The target is a PilZ domain-containing protein from Caldimicrobium sp.

Target sequence: MIDQRKFKRTNIEVLANLAPKVYFPGDPSPYQVLNLSFAGLFIKGPTNYKRGEFLDIELEIPAIGRIPMSIEVVWIDSYERKGIGVEIHEIPEEYKKIWAYFVKACHALLEAKEEYQKIQGKSE

Starting antibody, heavy chain variable domain (HC) and light chain variable domain (LC): VH: EVKLVESEGGLVQPGSSMKFSCTASGFTISDDSTAWVRQVPGKGLEWVANIREFSGRTDYLDSLKSRFIISRDNAKNILYLQMSSLKSEDTATYYCARLGYGFTMDYWGQGTTLTVSS VL: DIVMTQSQKFMSTSVGDRVSVTCKASQNINNYLAWYQQKPGQSPKALIYSATKRASGVPDRFTGSGSGTDFTLTINNVQSEDLAYFCQQRRRGIMTFGGGTKLEIK

Backbone model:
């Protein structure tokens, strides 16, 4: 049975300053990650890449640092969100646990935020 | 120590089916991308299929995707290649390989030979 | 798809020589190129990844250079075995290999 939690996209835009950023090769500008899962990211910004391209990027995790990863561009949104959906292909071995912990932390933080909002009555 | 060991090859007739297995040790097969690559004697290498580490997505050489199926048994740590409707042009040595960083194949099995002949 | 071309299929050389094996990509692949060595009757062995970086355990007589579309594997102090060298890319699409270059050693 496939573990659906590995592929569930988490909307991290609402985490604001805690959301990770991406640096593309040869570009010093940071790009915002809007959602993520264990296997993928949606990155707001450049649409000048093509589906099927493999790229080495750096993902900056607030309070931790940058981790390198290799990605493939699998989807381009040139219309509404203007960005690229990418599939994570490879993370160097020494960074794999950091990535796994960060993804779990994002899920946990969003769950806590949802519970807090229920107490405050925002779901009325 | 990372190792990959392919199952025994064979001689089969055109139209037959065959399944290769590749037993992995020294790493967990679901934690890395793995692939099958083939080589016709005296000729170059041709990528056949792979399974991606993070997504589990399978990719195939277009000309083979109707006849070849890559799969794995994570509990047994085995990679498979199921081949059907075999043709003489499928005659080759088949390697399983682990994909390292940047899609470089950092570990290869010793290879197993399939001969398809009438 | 990206076609990888190794224009010389065979190269004659002698033990101790310095040789260069070339590989040309049909389109820009940045540094997403690997080199493999294959001895007769054996499986390929990774030599170079990311165009210039030696794989673990590979002696420094093997040097990779180039980026974009033109790549070179330089072999110093050639040894006395018949060997084949292949390039491989995965910048986009499926993984593709060059046709190989075989060294014929005197």
């Amino acid at each position: 049975m496939i573990d659906q939690r590995k592929f569930k996209r988490t909307n991290i835009e609402v985490l604001a300053n805690l959301a990770p950023k991406v640096y593309f090769p040869g570009d010093p500008s940071p790009y915002q990650v809007l959602n993520l899962s264990f296997a993928g990211l949606f990155i707001k910004g450049p649409t000048n890449y093509k589906r099927g391209e493999f790229l080495d990027i750096e993902l900056e995790i607030p309070a931790i640092g940058r981790i390198p990863m290799s990605i493939e561009v699998v989807w381009i949104d040139s219309y509404e969100r203007k960005g690229i959906g990418v599939e994570i292909h490879e993370i160097p071995e020494e960074y794999k646990k950091i990535w796994a912990y960060f993804v779990k932390a994002c899920h946990a933080l969003l769950e806590a935020k949802e519970e807090y909002q229920k107490i405050q009555g925002k779901s009325e | 120590e990372v190792k990959l060991v392919e199952s025994e090859g064979g001689l089969v007739q055109p139209g037959s089916s065959m399944k290769f297995s590749c037993t992995a040790s020294g790493f967990t097969i679901s934690d890395d991308s793995t692939a099958w690559v083939r080589q016709v004697p005296g000729k170059g290498l041709e990528w056949v299929a792979n399974i991606r580490e993070f997504s589990g997505r399978t990719d195939y050489l277009d000309s083979l995707k109707s006849r070849f199926i890559i799969s794995r048994d994570n509990a047994k740590n085995i990679l498979y290649l199921q081949m059907s409707s075999l043709k003489s042009e499928d005659t080759a040595t088949y390697y399983c390989a682990r994909l390292g960083y940047g899609f470089t194949m950092d570990y290869w099995g010793q290879g197993t030979t399939l001969t398809v002949s009438s | 798809d990206i076609v990888m071309t190794q224009s010389q299929k065979f190269m004659s050389t002698s033990v101790g020589d310095r040789v260069s094996v070339t590989c040309k990509a049909s389109q820009n692949i940045n540094n997403y190129l690997a080199w493999y060595q294959q001895k007769p009757g054996q499986s390929p062995k990774a030599l170079i990844y990311s165009a210039t970086k030696r794989a673990s355990g590979v002696p420094d007589r093997f040097t990779g250079s180039g980026s974009g579309t033109d790549f070179t594997l330089t072999i110093n102090n050639v040894q006395s075995e018949d060997l084949a060298y292949f390039c491989q890319q995965r910048r986009r699409g499926i993984m593709t290999f060059g046709g190989g270059t075989k060294l014929e050693i005197k």

Nothing here was measured in a laboratory: the structures are computed, and each effect is called from how favorably a structure prediction model rates the interface. Residues are numbered sequentially along each chain as shown, not by an antibody numbering scheme.

## Round 1: LC Ile94Pro

For binding to the target, is the LC Ile94Pro variant an upgrade or a downgrade compared with the starting antibody?

An upgrade, by prediction, and the mutation is carried forward. Position 94 lies in CDR-L3, and neither Ile94 nor Pro94 has a steady contact with the target. The changes are in its neighbors. LC Arg90 stops packing on target Phe54 and forms a salt bridge with target Asp56. The LC Arg92 side chain now hydrogen-bonds to the backbone of target Arg51 and is no longer close to the like-charged target Lys50. LC Met95 packs on target Phe54. Proline restricts the backbone, so it may favor a loop shape that suits these contacts.

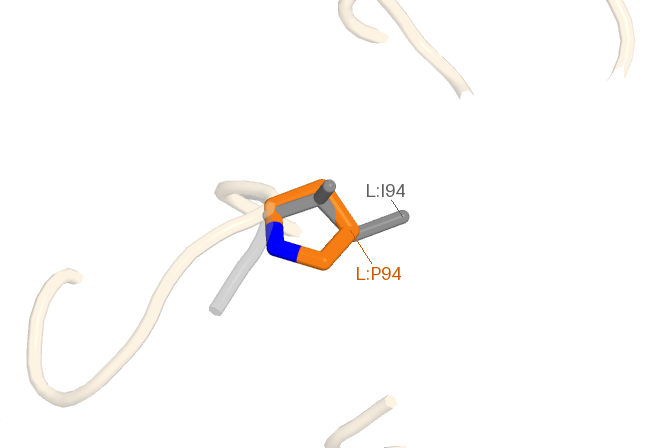
Close-up of LC Ile94Pro, old side chain gray and new one orange; no target residue, which would be blue, is close enough to be drawn. Only one of the repeated predictions is pictured each time, with dashes for its possible hydrogen bonds; the text follows the consensus of the predictions, so the two can differ.

## Round 2: LC Arg91Gly

Consider LC Arg91Gly, made on the best design so far. Does it raise, lower, or preserve binding to the target?

It lowers it, and by a large margin in the prediction, so the mutation is dropped. In CDR-L3, Arg91 forms a salt bridge with target Glu53, while its backbone pairs with that of target Phe54. With glycine there, the model no longer settles on a trustworthy placement for this residue, and neither contact can be relied on. Glycine has no side chain to answer the acid, and at this stage the loop's placement may depend on that charge pair.

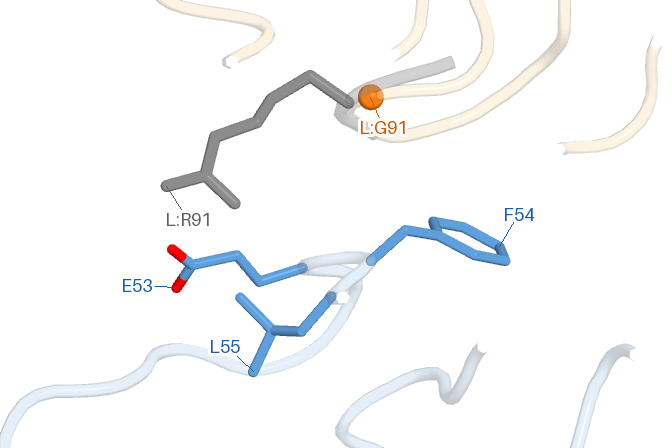
Close-up of LC Arg91Gly with target Glu53, Phe54 and Leu55.

## Round 3: LC Arg91Thr

Is binding to the target enhanced by the LC Arg91Thr variant, relative to the best design so far?

No, it is predicted to be greatly diminished, and Arg91 stays. The contacts at stake are the same: the salt bridge with target Glu53 and the backbone pairing with target Phe54. Threonine, too, is left without a dependable position against the target. It is polar but uncharged, so it cannot replace the salt bridge, which is a likely part of the loss.

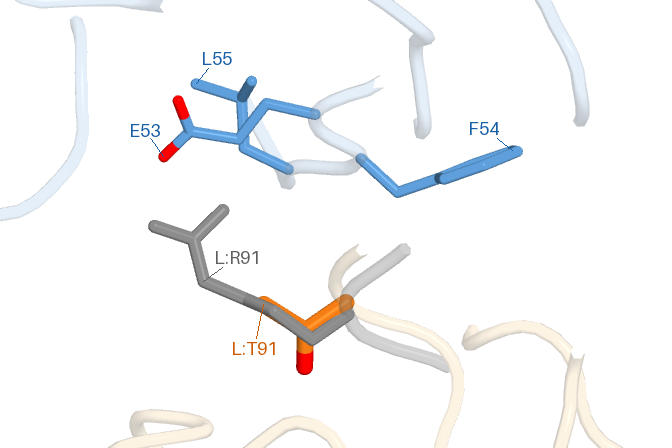
Close-up of LC Arg91Thr with target Glu53, Phe54 and Leu55.

## Round 4: HC Gly100Ser with LC Arg92Pro

Is the best design so far improved by HC Gly100Ser and LC Arg92Pro together?

It appears not; predicted binding worsens severely, and both mutations are dropped. HC Gly100, in CDR-H3, has only a marginal contact with target Glu90. LC Arg92, in CDR-L3, uses its side chain to hydrogen-bond to the backbone of target Arg51. In the double variant, neither new residue is placed reliably. Proline's side chain cannot make the hydrogen bond that arginine made, which may contribute, but the pair was tried only together and the blame cannot be divided.

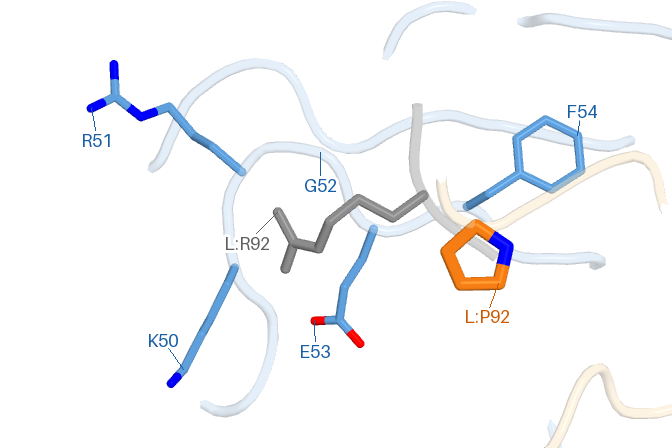
Close-up of LC Arg92Pro with target Lys50, Arg51, Gly52, Glu53 and Phe54.

## Round 5: HC Asp32Tyr with LC Gly93Leu

For binding to the target, is the variant with HC Asp32Tyr and LC Gly93Leu an upgrade or a downgrade?

An upgrade, according to the prediction, and both mutations join the best design so far. In CDR-H1, Asp32 has a salt bridge with target Lys96 but also sits near two acids, target Glu90 and Glu93. Tyr32 gives up the salt bridge and hydrogen-bonds to Glu93. In CDR-L3, Gly93 has little contact, whereas Leu93 packs on target Phe54, a spot that LC Met95 gives up. Less acid-acid repulsion and more nonpolar contact could both help; their shares are unknown.

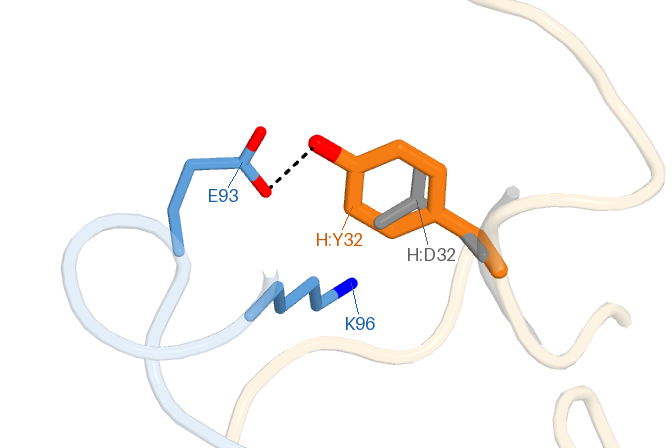
Close-up of HC Asp32Tyr with target Glu93 and Lys96.

## Round 6: HC Tyr101Phe with LC Tyr32Arg

Consider HC Tyr101Phe combined with LC Tyr32Arg. Do they raise, lower, or preserve binding to the target?

They lower it in the prediction, and neither is kept. HC Phe101, in CDR-H3, holds most of the tyrosine's packing, including target Met69, Glu90 and Pro92; it gains Pro68 and loses Ser70. In CDR-L1, Tyr32 packs on target Leu55 and Asp56 and its side chain hydrogen-bonds to the backbone of Asp56. Arg32 instead packs on Phe54 and Leu55 and forms a salt bridge with Asp56, while LC Arg90 loses its own salt bridge there. One arginine may simply be displacing another, though the pair leaves each mutation's effect unresolved.

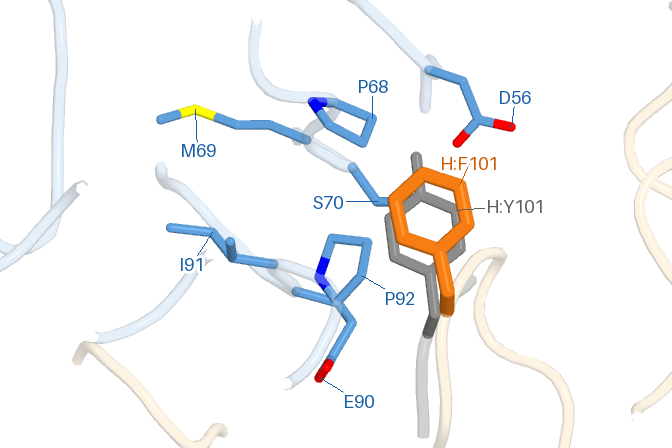
Close-up of HC Tyr101Phe with target Asp56, Pro68, Met69, Ser70, Glu90, Ile91 and Pro92.

## Round 7: HC Tyr101Asp with LC Arg92His

Is binding to the target enhanced by the variant carrying HC Tyr101Asp and LC Arg92His?

No, it is predicted to be essentially unaltered, and the best design so far stands. HC Tyr101 packs broadly, from target Asp56 to Pro92; Asp101 keeps only Pro92 and sits near the like-charged Glu90. LC Arg92 hydrogen-bonds to the backbone of target Arg51 and packs on Gly52, while His92 hydrogen-bonds to the backbone of Gly52 and packs on Glu53. HC Phe103 also gains packing on target Glu90. The contacts do not explain why so much lost packing costs so little.

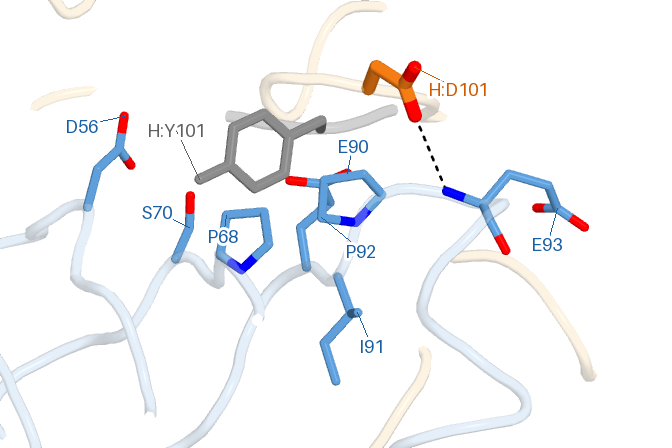
Close-up of HC Tyr101Asp with target Asp56, Pro68, Ser70, Glu90, Ile91, Pro92 and Glu93.

## Round 8: HC Gly102Pro

Is this binder improved by HC Gly102Pro?

It appears so, as a prediction, and the mutation is carried forward. Position 102 is in CDR-H3. Gly102 has only slight contact with target Ser70 and Glu90, and Pro102 has equally slight contact with Asp56 and Ser70. Next to it, HC Tyr101 adds packing on target Pro68. Since proline itself touches so little, a stiffer loop is a plausible source of the gain.

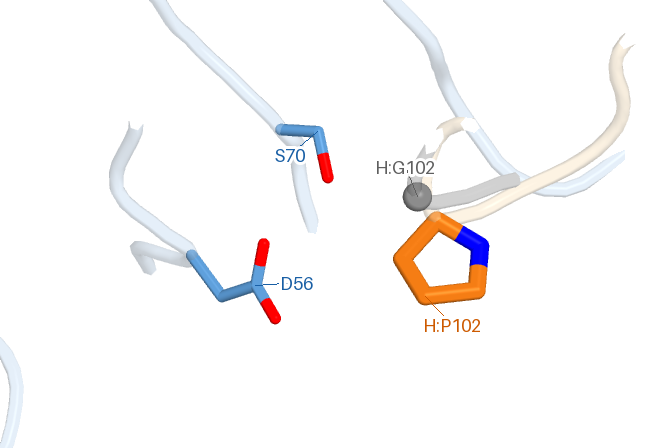
Close-up of HC Gly102Pro with target Asp56 and Ser70.

## Round 9: HC Ser55Val

For binding to the target, is the HC Ser55Val variant an upgrade or a downgrade?

A downgrade, the prediction says, so Ser55 remains. In CDR-H2, Ser55 hydrogen-bonds to target Glu87 and packs against it. Val55 packs on target Phe7 instead. Around it, HC Arg52 stops packing on Glu87 and HC Tyr101 loses Ile91, although HC Phe103 gains a backbone hydrogen bond to Glu90. Valine's side chain cannot hydrogen-bond, so it probably suits this acidic spot less well.

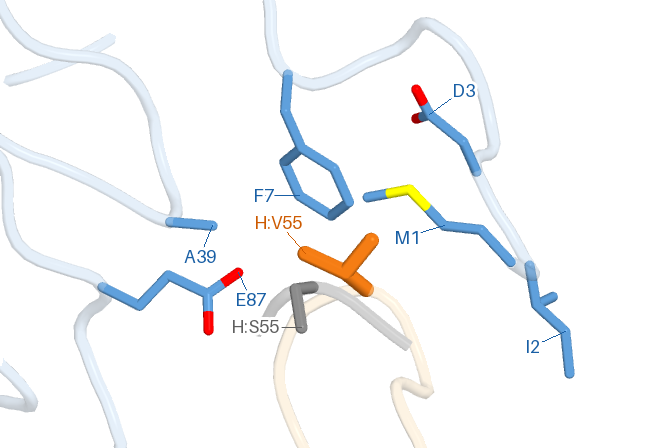
Close-up of HC Ser55Val with target Met1, Ile2, Asp3, Phe7, Ala39 and Glu87.

## Round 10: LC Arg91Gly, in the newer background

Consider LC Arg91Gly again, now on the best design so far. Does it raise, lower, or preserve binding to the target?

It preserves it, by prediction, and with no gain the arginine stays. The salt bridge and packing on target Glu53 disappear, but this time Gly91 keeps the backbone pairing with target Phe54. HC Pro102 gains a backbone hydrogen bond to target Ser70, while HC Tyr101 loses its packing there. The mutations accepted since the first attempt may hold the loop in place well enough to make the charge pair less critical.

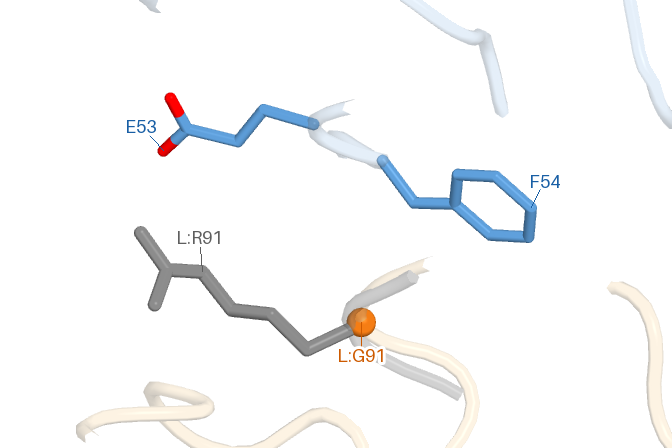
Close-up of LC Arg91Gly with target Glu53 and Phe54.

## Round 11: HC Gly56Asp

Is binding to the target enhanced by the HC Gly56Asp variant?

No, it is essentially unaltered in the prediction, and the mutation is not adopted. Gly56, in CDR-H2, has no steady contact with the target. HC Asp56 forms a salt bridge with target Lys6, and LC Tyr32 gains packing on target Phe54. A new salt bridge can be offset by the cost of stripping water from both charges, which may be why this one brings no visible benefit.

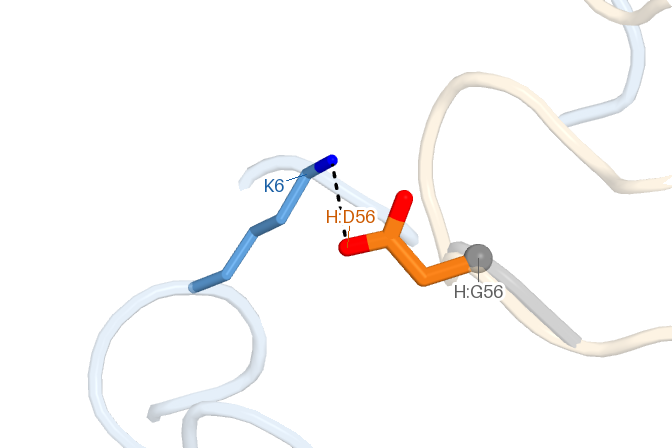
Close-up of HC Gly56Asp with target Lys6.

## Round 12: LC Tyr32Arg with LC Arg91Asn

Is the best design so far improved by LC Tyr32Arg and LC Arg91Asn together?

It appears not; predicted binding worsens, and both are dropped. Arg32 packs on target Phe54 and Leu55 and its side chain hydrogen-bonds to the backbone of Phe54, but the tyrosine's contacts with Asp56 are gone. Asn91 keeps the backbone pairing with Phe54 and loses Glu53. LC Arg90 moves its salt bridge from target Asp56 to target Glu90. Losing the aromatic Tyr32 is a plausible contributor, but the pair does not isolate it.

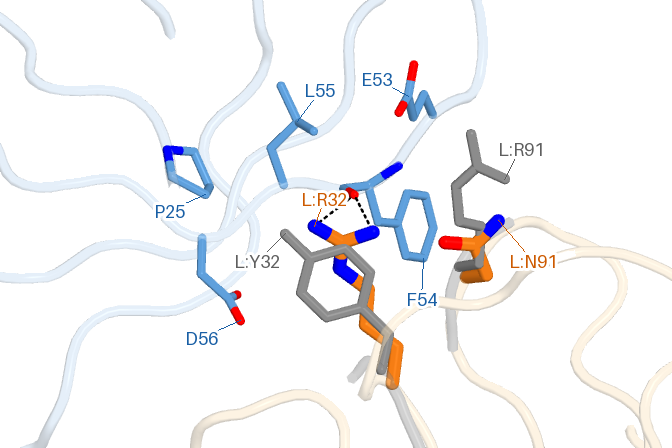
Close-up of LC Tyr32Arg and LC Arg91Asn with target Pro25, Glu53, Phe54, Leu55 and Asp56.

## Round 13: LC Ser50Leu

For binding to the target, is the LC Ser50Leu variant an upgrade or a downgrade?

A downgrade, in the model's prediction, so Ser50 stays. In CDR-L2, serine and leucine alike make only slight contact with target Asp56. Elsewhere, LC Arg90 trades its salt bridge with Asp56 for one with target Glu90, and HC Phe103 gives up packing on His89 for Ser70, adding a backbone hydrogen bond to Glu90. A nonpolar side chain beside an acid has little to offer, which may be part of the reason.

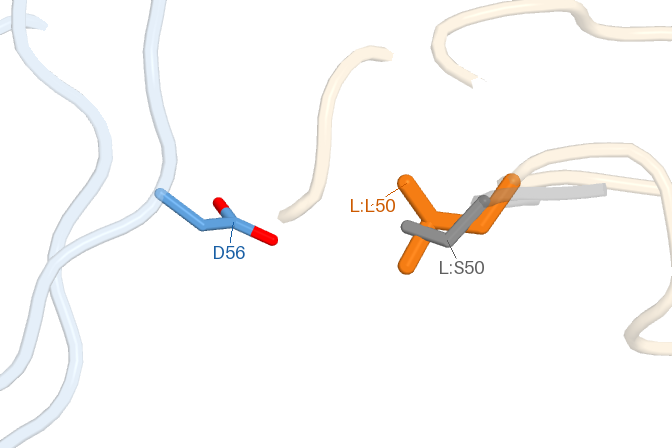
Close-up of LC Ser50Leu with target Asp56.

## Round 14: HC Arg52Ile with HC Glu53Ser

Consider HC Arg52Ile combined with HC Glu53Ser. Do they raise, lower, or preserve binding to the target?

They raise it, by prediction, and both are carried forward. In CDR-H2, Arg52 has salt bridges with target Glu72 and Glu87 and a hydrogen bond to His89; Ile52 simply packs on His89. HC Glu53 pairs with target Lys96 but sits near the like-charged target Glu90, and Ser53 has only slight contact with His89 and Glu90. Meanwhile, the HC Ser33 side chain hydrogen-bonds to the backbone of His89, HC Phe54 packs on Trp99, and LC Tyr32 packs on Phe54. Relief from acid-acid repulsion may help, but the two mutations' effects are not separated.

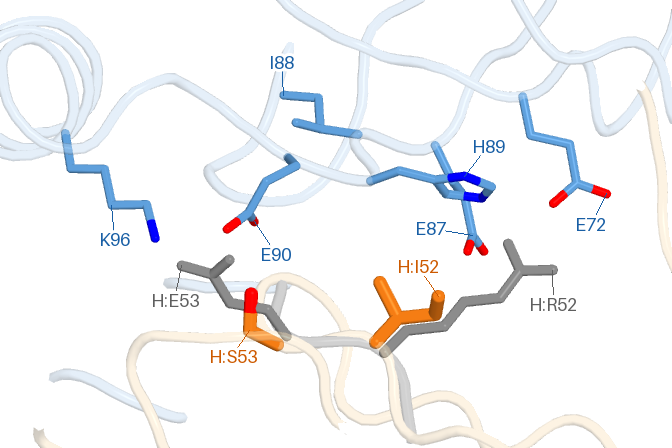
Close-up of HC Arg52Ile and HC Glu53Ser with target Glu72, Glu87, Ile88, His89, Glu90 and Lys96.

## The design that comes out ahead

Which design is the overall best? The one produced by this last round, predicted to be far better than the starting antibody.

Final antibody, HC and LC: VH: EVKLVESEGGLVQPGSSMKFSCTASGFTISDYSTAWVRQVPGKGLEWVANIISFSGRTDYLDSLKSRFIISRDNAKNILYLQMSSLKSEDTATYYCARLGYPFTMDYWGQGTTLTVSS VL: DIVMTQSQKFMSTSVGDRVSVTCKASQNINNYLAWYQQKPGQSPKALIYSATKRASGVPDRFTGSGSGTDFTLTINNVQSEDLAYFCQQRRRLPMTFGGGTKLEIK

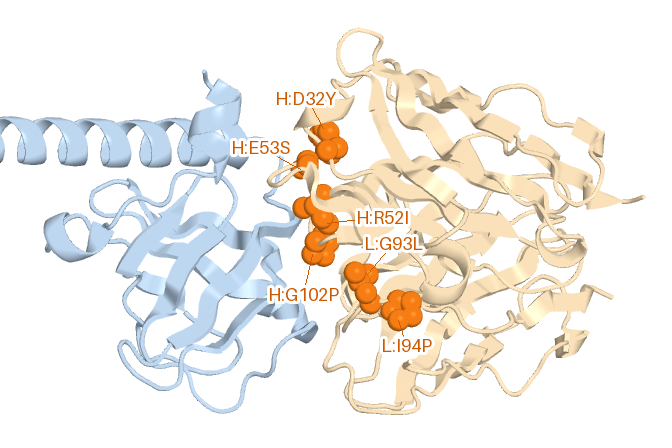
The whole final complex, target pale blue and binder pale orange, with the side chains that differ from the start shown as orange spheres.

## What does this target want from a binder?

The predictions favor nonpolar and aromatic contact ringed by well-matched polar groups. HC Phe54 packs across target Phe38, Ala39, Ile88 to Ile91 and Trp99, and LC Leu93 packs on target Phe54. HC Tyr101 also packs widely, yet its replacement by aspartate, alongside another mutation, was tolerated, so its importance is uncertain.

The target's acids call for selective pairing. HC Arg57 bridges Glu72 and Glu87, and LC Arg90 bridges Asp56. LC Arg91 answers Glu53: losing it was very costly early on, but glycine was tolerated later. Tyrosine at LC 32 looks safer than arginine, though arginine was tried only in pairs. At HC 32 and 53, trading an acid for a neutral polar residue came with gains, again within pairs.

Small polar serines are favored over valine at HC 55 and leucine at LC 50, even though HC Ser55 has no notable contact in the final model. Proline is favored at LC 94 and HC 102, but came with a severe loss at LC 92 when paired with HC Gly100Ser. The things to avoid, then, are acids crowding target Glu90, nonpolar side chains beside acids, and the assumption that every added salt bridge pays.